Mutating a nanobody against a DUF3846 domain-containing protein

The site on this target poses a problem of mixed chemistry. Nonpolar side chains lie among glutamates and lysines, on a surface built from helix, strands and loops, so a binder must cover greasy patches while accommodating charges of both signs. The target is a DUF3846 domain-containing protein from the Bacillus cereus group, possibly a single domain of it, and the binder is a 113-residue nanobody. All structures and binding outcomes here are predictions, with no affinity measurement behind them.

Target sequence: MVLMSDTINVLHLEVEKEFIEKEVAKTDLHTLVGGDLKANNLTDTIVLWSNLNAAVLDLRPNVALVSQGNIYEYVRGNIFFTSVDEESGAAKSISEEEIEWILSKYKMTLNVNDTIAKTLVLN

Starting nanobody: DVQLVESGGGLVQPGGSLRLSCAASESNFRFIVLAWYRQGPGEQRELVAVINPDGSADYADSVKGRFTISRDNAKNMVYLLMSNLRPEDTAVYYCNRVDGGPWGQGTQVTVSS

Predicted starting complex, target first:
């Protein structure tokens, strides 16, 4: 009896929540963002996945992507991170080293009203 | 399902120092952005300091240069080192996740001559 699709370990971040590792069937990855997948390549092996239709669906902001001190993209809605197979581009389980890289880039900072901005500071 | 327990409060003279501790029982501690908050008499609770998973930190203007937040992920601990304490730092201090959760009992800090 085979009850399961191939599963991979992902790092998941819902809007206004903390990171959590999840084991998810590859066929169910889209449910983590609530629709079609959009890819942001963060490194040669790490991809941030979000909802492709986030703007049309008016999903709430989650994290901002920052390079050289500038926000270049506001990522909306729930997101997750995977590794990728460099040849096929297929998602595969995030490694511990890749999780540590993500955590080293993730910053929450205080602003004027003591509100907190979530960013991934990529450089 | 994060349990956070504050300790280390007490009575201290102005100009003194005190180190608060926060013990967590959460297995995902290394992923969590943690913070110290405080609530003075008759005041709303305010964010004092934030610490990211990698140990980088940010502070409210009122405590910059005087307070240091740190974490020990191996021991599931967060600390707040308070130096050059002032009477206006008198408050109950709370440790929590930045995105909320049940508040603990806190630890009282009283700065009085």

Numbering runs sequentially along each chain and follows no antibody scheme. Mutations are always in the binder, mostly in its loops CDR1, CDR2 and CDR3. Each trial is built on and compared with the working design, the best one up to that point.

In the first trial, with D54V in CDR2, the predicted hold of the binder on the target loosens. D54 rests against the target's helical S104 and forms a salt bridge with its K107. Valine cannot pair with lysine, which may explain the loss, but the variant has no reliable pose to inspect. D54 stays.

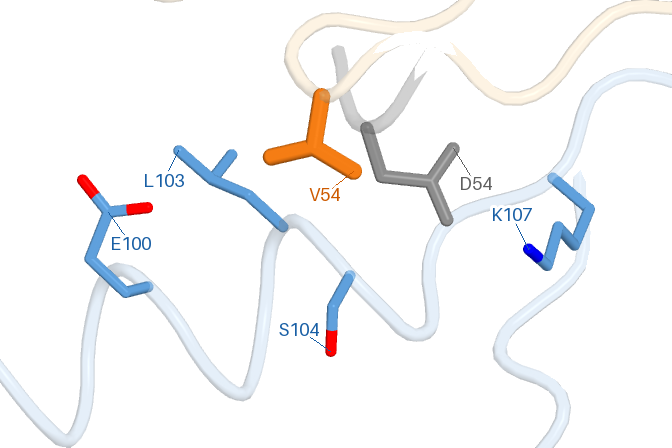
D54V beside target E100, L103, S104 and K107, with the old side chain gray, the new one orange and target residues blue. Only one of the repeated predictions is pictured each time, with dashes for its possible hydrogen bonds; some don't hold up in repeat predictions, and the text doesn't count them.

V50A, also in CDR2, likely gives a poorer binder than the working design. V50 only grazes target M108 and L110, and alanine makes no lasting contact. Elsewhere, the binder's framework L47 loses target I116, and its D99 loses target E16 and K118. The valine appears to support neighboring contacts, and it is retained.

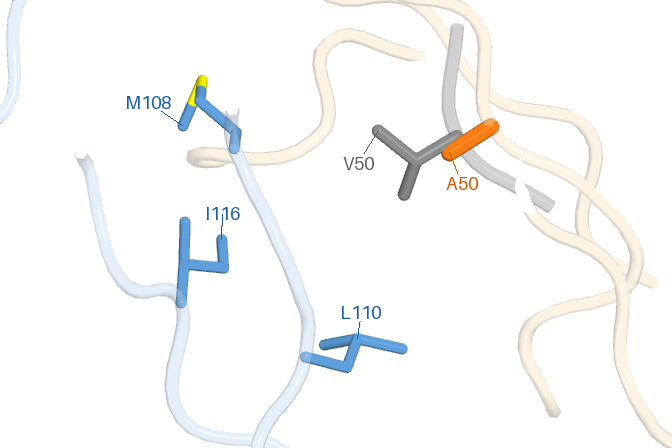
V50A with target M108, L110 and I116.

In silico, Y59I in CDR2 together with V98G in CDR3 should leave affinity about the same. Position 59 just brushes target L110 with either side chain. V98 lies against target M108 and I116, which glycine hardly reaches, so the contacts do not explain why there is no cost. Neither mutation is adopted.

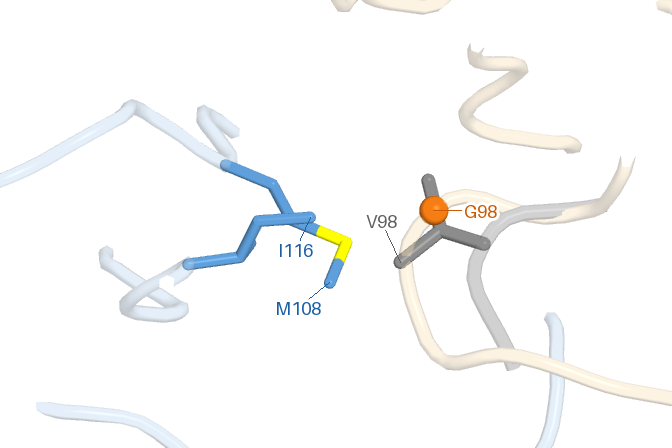
V98G with target M108 and I116.

The F31V variant, altered in CDR1, should bind far less tightly than the working design. F31 sits among target L11, F19, E21, I99 and L103, a mostly nonpolar patch where strand, loop and helix meet. Valine is probably too small to fill the space of the ring, and no dependable pose emerges. F31 is kept.

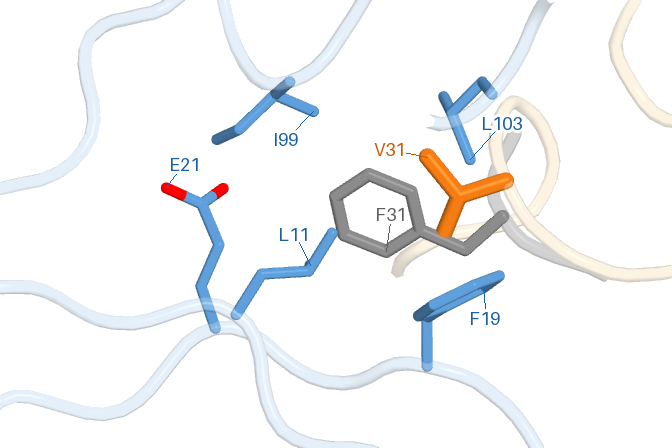
F31V, laid onto the earlier design's pose, with target L11, F19, E21, I99 and L103.

For I32L in CDR1 combined with V98I, the predicted result is rough parity with the working design. Leucine leans on target E18 as isoleucine does, and I98 covers target M108 and I116 as valine does, although binder L47 loses I116. These conservative exchanges offer the target much the same chemistry and are not carried forward.

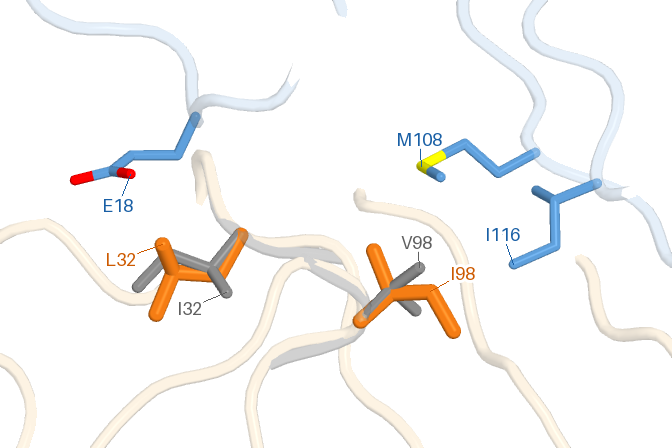
V98I and I32L with target E18, M108 and I116.

The CDR2 mutant D58Y shows diminished binding in the model. D58 lies against target L110 and hydrogen-bonds to its backbone, whereas tyrosine finds no stable contact. Binder D54 also loses target S104, and D99 loses its salt bridge with target K118. A short carboxylate seems better placed to accept a backbone hydrogen bond than a long phenol, and D58 remains.

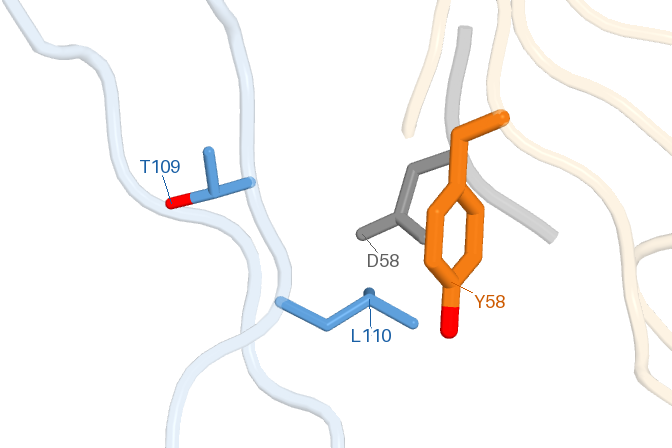
D58Y with target T109 and L110.

With N28F in CDR1 and N52Q in CDR2, the predicted hold loosens greatly. N28 has no regular contact with the target, while N52 rests on target K107 and hydrogen-bonds to the backbone of M108. Glutamine's extra carbon could misplace that amide, but the variant lacks a trustworthy pose and the mutations are not tested separately. Both are dropped.

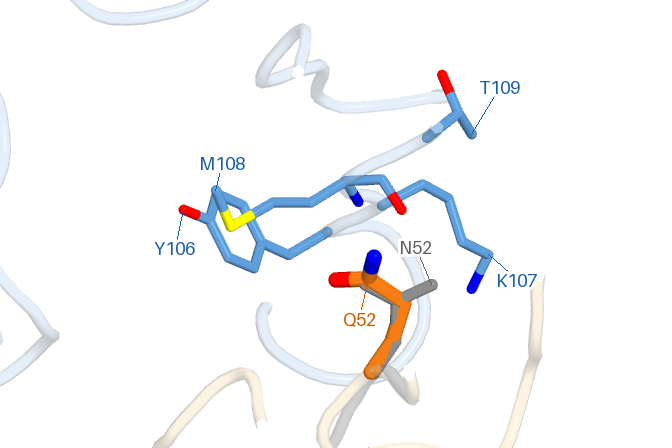
N52Q, laid onto the earlier design's pose, with target Y106, K107, M108 and T109.

P53V in CDR2 is likely on par with the working design. Valine takes over proline's contact with L103 on the target helix, suggesting that the proline ring is not essential. Binder L47, D54 and D99 lose their packing against target I116, S104 and E16, respectively, without evident cost. The starting sequence remains the working design.

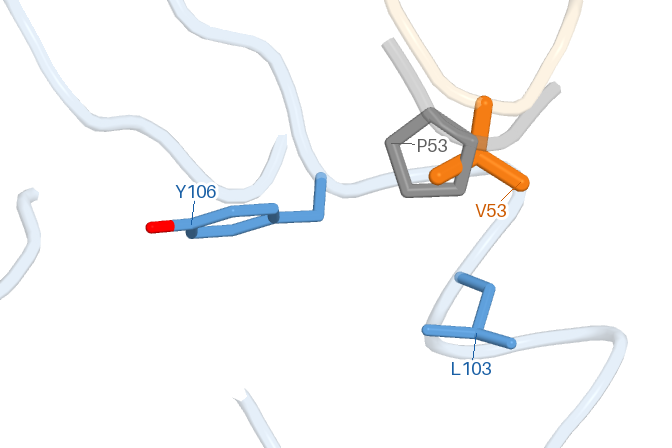
P53V with target L103 and Y106.

D99H in CDR3 should raise computed affinity by a large margin. D99 forms a salt bridge with target K118 but also lies against the like-charged E16. Histidine gives up the bridge and packs against target E16, K17 and M108. Removing a negative charge beside an acidic loop and adding a ring's surface may together outweigh the lost ion pair. This variant becomes the working design.

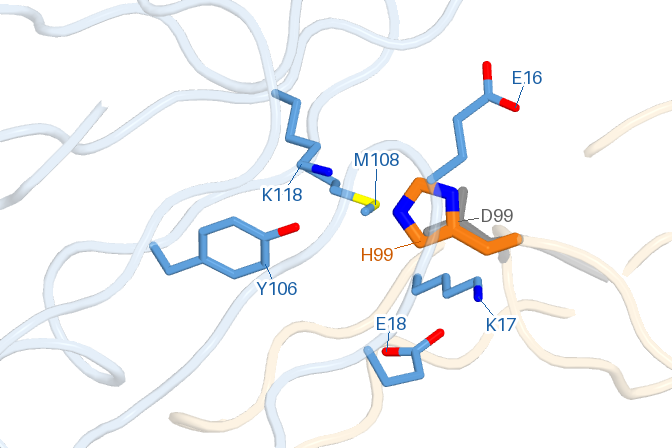
D99H with target E16, K17, E18, Y106, M108 and K118.

The variant carrying D54I and H99N should bind far less tightly than the working design. I54 touches target L103 and S104 but has no salt bridge with K107, and N99 keeps only target E16. Binder N52 loses target K107 and moves its hydrogen bond from the backbone of M108 to that of Y106. Either mutation could be responsible, and neither is kept.

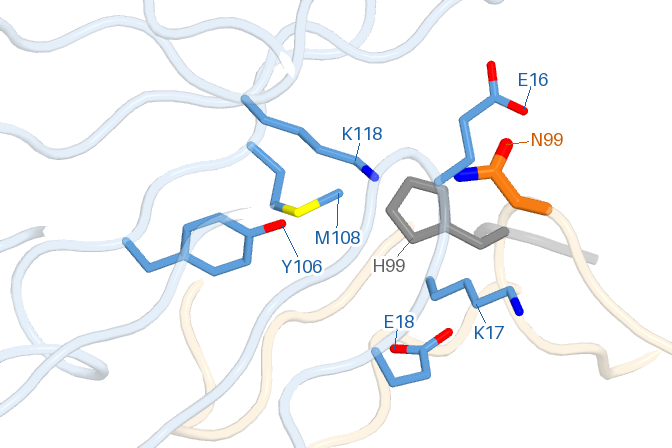
H99N with target E16, K17, E18, Y106, M108 and K118.

For V33F in CDR1, the predicted result is a loss relative to the working design. Phenylalanine keeps valine's contacts with target Y106 and M108 and adds F19, while binder R30 gains target L103. However, binder I32, P53 and D54 come away from target E18, L103 and S104, respectively. Among these neighbors, the ring seems to fit only by disturbing other contacts, so the working design is unchanged.

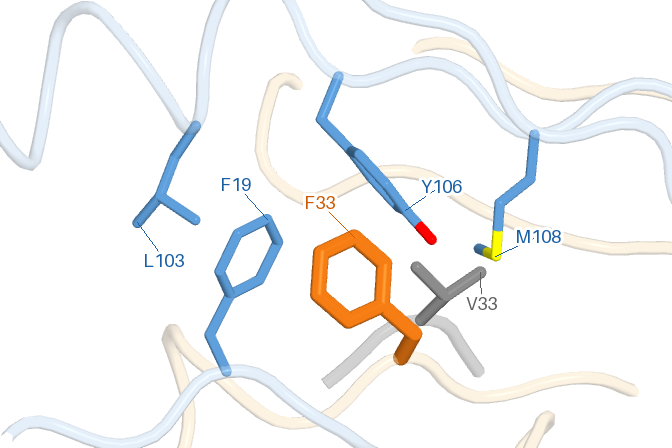
V33F with target F19, L103, Y106 and M108.

The double mutant D58Y and V98T has sharply diminished predicted binding. Y58 keeps aspartate's contact with target T109 but loses L110 and its backbone hydrogen bond. T98 retains target M108 and picks up I116, while binder P53 gains target Y106 and D54 loses S104. The earlier result for D58Y alone makes it a likely contributor, though a polar threonine on nonpolar residues may add to the cost. The pair is set aside.

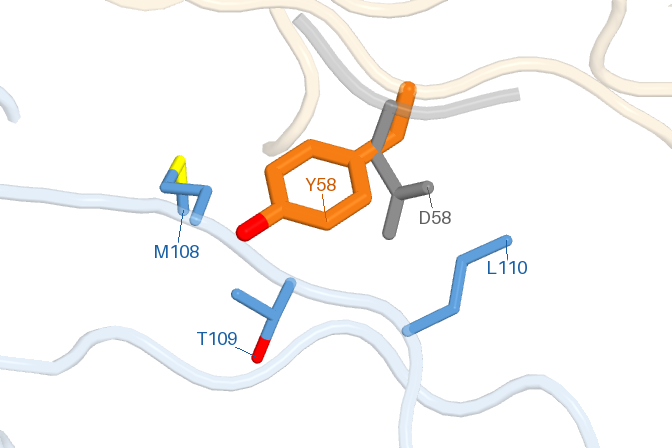
D58Y with target M108, T109 and L110.

With R30H in CDR1 and Y59M, the modelled hold is much looser. R30 forms salt bridges with target E21, E96 and E100, whereas the shorter, mostly neutral histidine only skims L103. M59 stays marginal to target L110. Binder F31 and D54 lose target L11 and S104, and binder D61 gains a backbone hydrogen bond to target D114 at the price of bringing like charges together. The lost salt bridges are the most plausible cause, and both mutations are discarded.

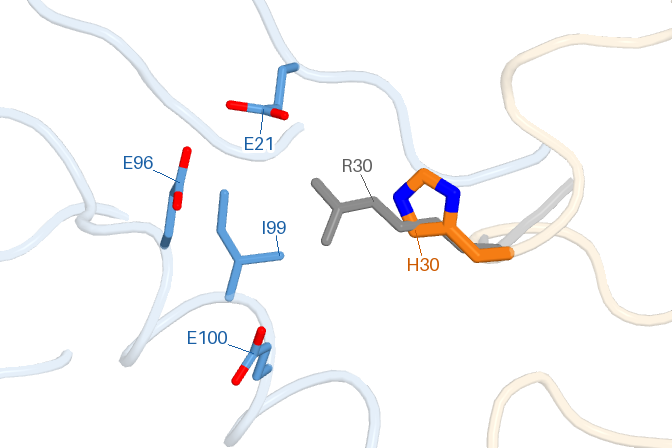
R30H with target E21, E96, I99 and E100.

I32S with P53Y likely gives a better binder than the working design. Serine replaces nonpolar packing on target E18 with a hydrogen bond, a natural match for a carboxylate. Tyrosine keeps proline's contact with target L103 and offers a broader face to the helix. Their contributions cannot be separated, and both join H99 in the working design.

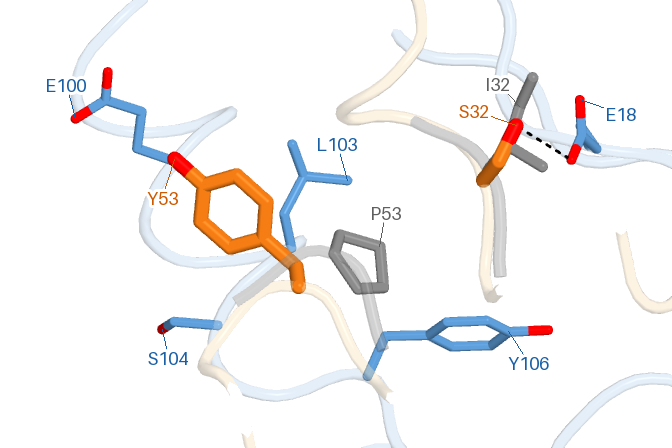
P53Y and I32S with target E18, E100, L103, S104 and Y106.

In silico, D54P with V98I should lower affinity substantially. P54 touches target L103 in place of the K107 salt bridge, and I98 keeps target I116 but loses M108. Binder N52 again leaves K107 and switches from the M108 backbone to that of Y106. Binder S32 loses its bond to target E18, although V33 gains one through its backbone and V50 gains target M108. Because V98I is tolerated in an earlier pair, D54P is the likelier cause. Neither is adopted.

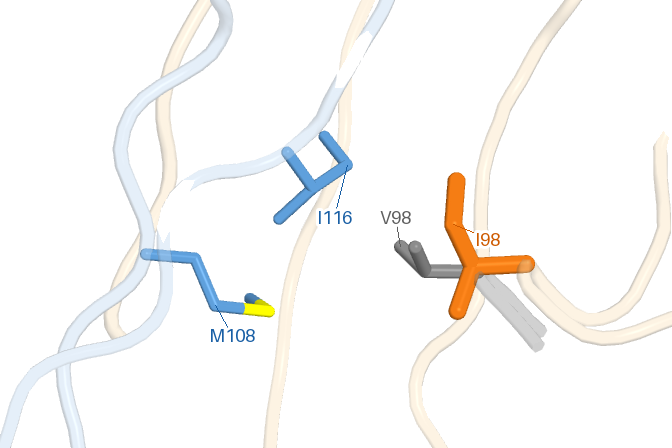
V98I with target M108 and I116.

The V33F variant, now built alongside S32 and Y53, should bind more tightly than the working design. Beyond valine's contacts with target Y106 and M108, F33 reaches L13, E18 and F19, and its backbone hydrogen-bonds to E18. Binder V50 settles onto target M108, L110 and I116, while H99 loses M108. The two V33F backgrounds differ only at positions 32 and 53, so one or both of those changes apparently let the ring fit. F33 enters the working design.

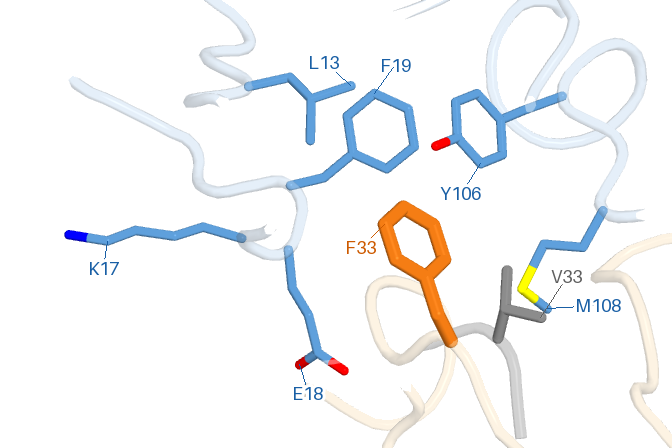
V33F with target L13, K17, E18, F19, Y106 and M108.

For R30Y with D54N, the predicted result is a large loss, and the pose shifts. Y30 abandons arginine's salt bridges for the patch of target L11, F19, E21, I99 and L103, hydrogen-bonding to E21 and the F19 backbone. Binder F31 loses L11, F19 and E21, while binder N28 and F29 move onto target I20 and N28 forms a backbone bond with E21. N54 has no persistent contact. The new packing seems not to repay the ion pairs lost at both positions, and the mutations are dropped.

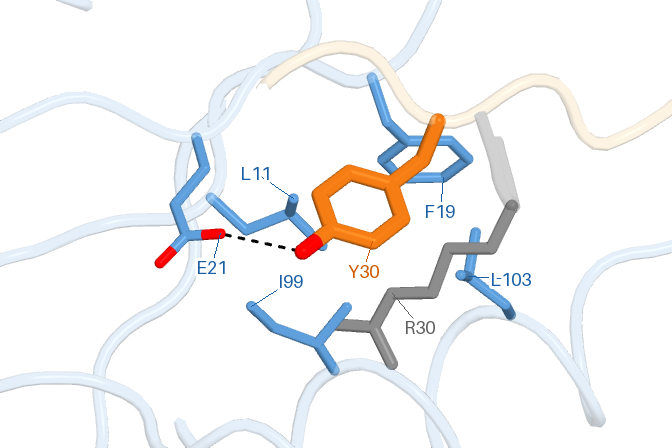
R30Y, with the old binder laid onto the new pose, beside target L11, F19, E21, I99 and L103.

The best design overall carries I32S, V33F, P53Y and D99H. It is predicted to bind far better than the starting nanobody, with a confidently modelled interface.

Final nanobody: DVQLVESGGGLVQPGGSLRLSCAASESNFRFSFLAWYRQGPGEQRELVAVINYDGSADYADSVKGRFTISRDNAKNMVYLLMSNLRPEDTAVYYCNRVHGGPWGQGTQVTVSS

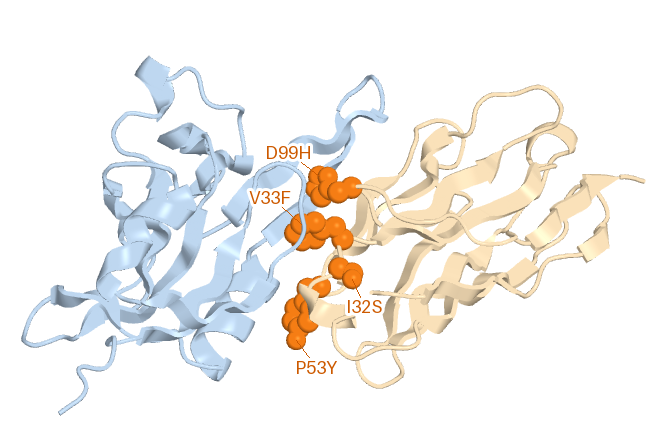
The final complex, with the target pale blue, the binder pale orange and side chains that differ from the start as orange spheres.

The predictions favor a binder that fills the target's nonpolar patches and pairs with the charges around them. Aromatic F31 occupies the patch around target L11, F19, I99 and L103, and F33 covers L13, F19, Y106 and M108, though it is favored only in the background containing S32 and Y53. Binder L47, V50 and V98 supply aliphatic cover for target M108, L110 and I116. Positions 59 and 98 appear comparatively tolerant.

Among the polar positions, the predictions favor a long cation at 30 for target E21, E96 and E100, and an acid at 54 for K107. Short hydrogen-bonding side chains, N52 and D58, suit the backbone of target M108 and L110. In the final model, S32 bonds to target E18, Y53 to E100, and H99 to K118 and the E16 backbone. The changes to avoid are shrinking F31 or V50, removing the charge at 30 or 54, returning an acid to 99, and lengthening N52 or D58, although the evidence for positions 30 and 52 comes only from paired mutations.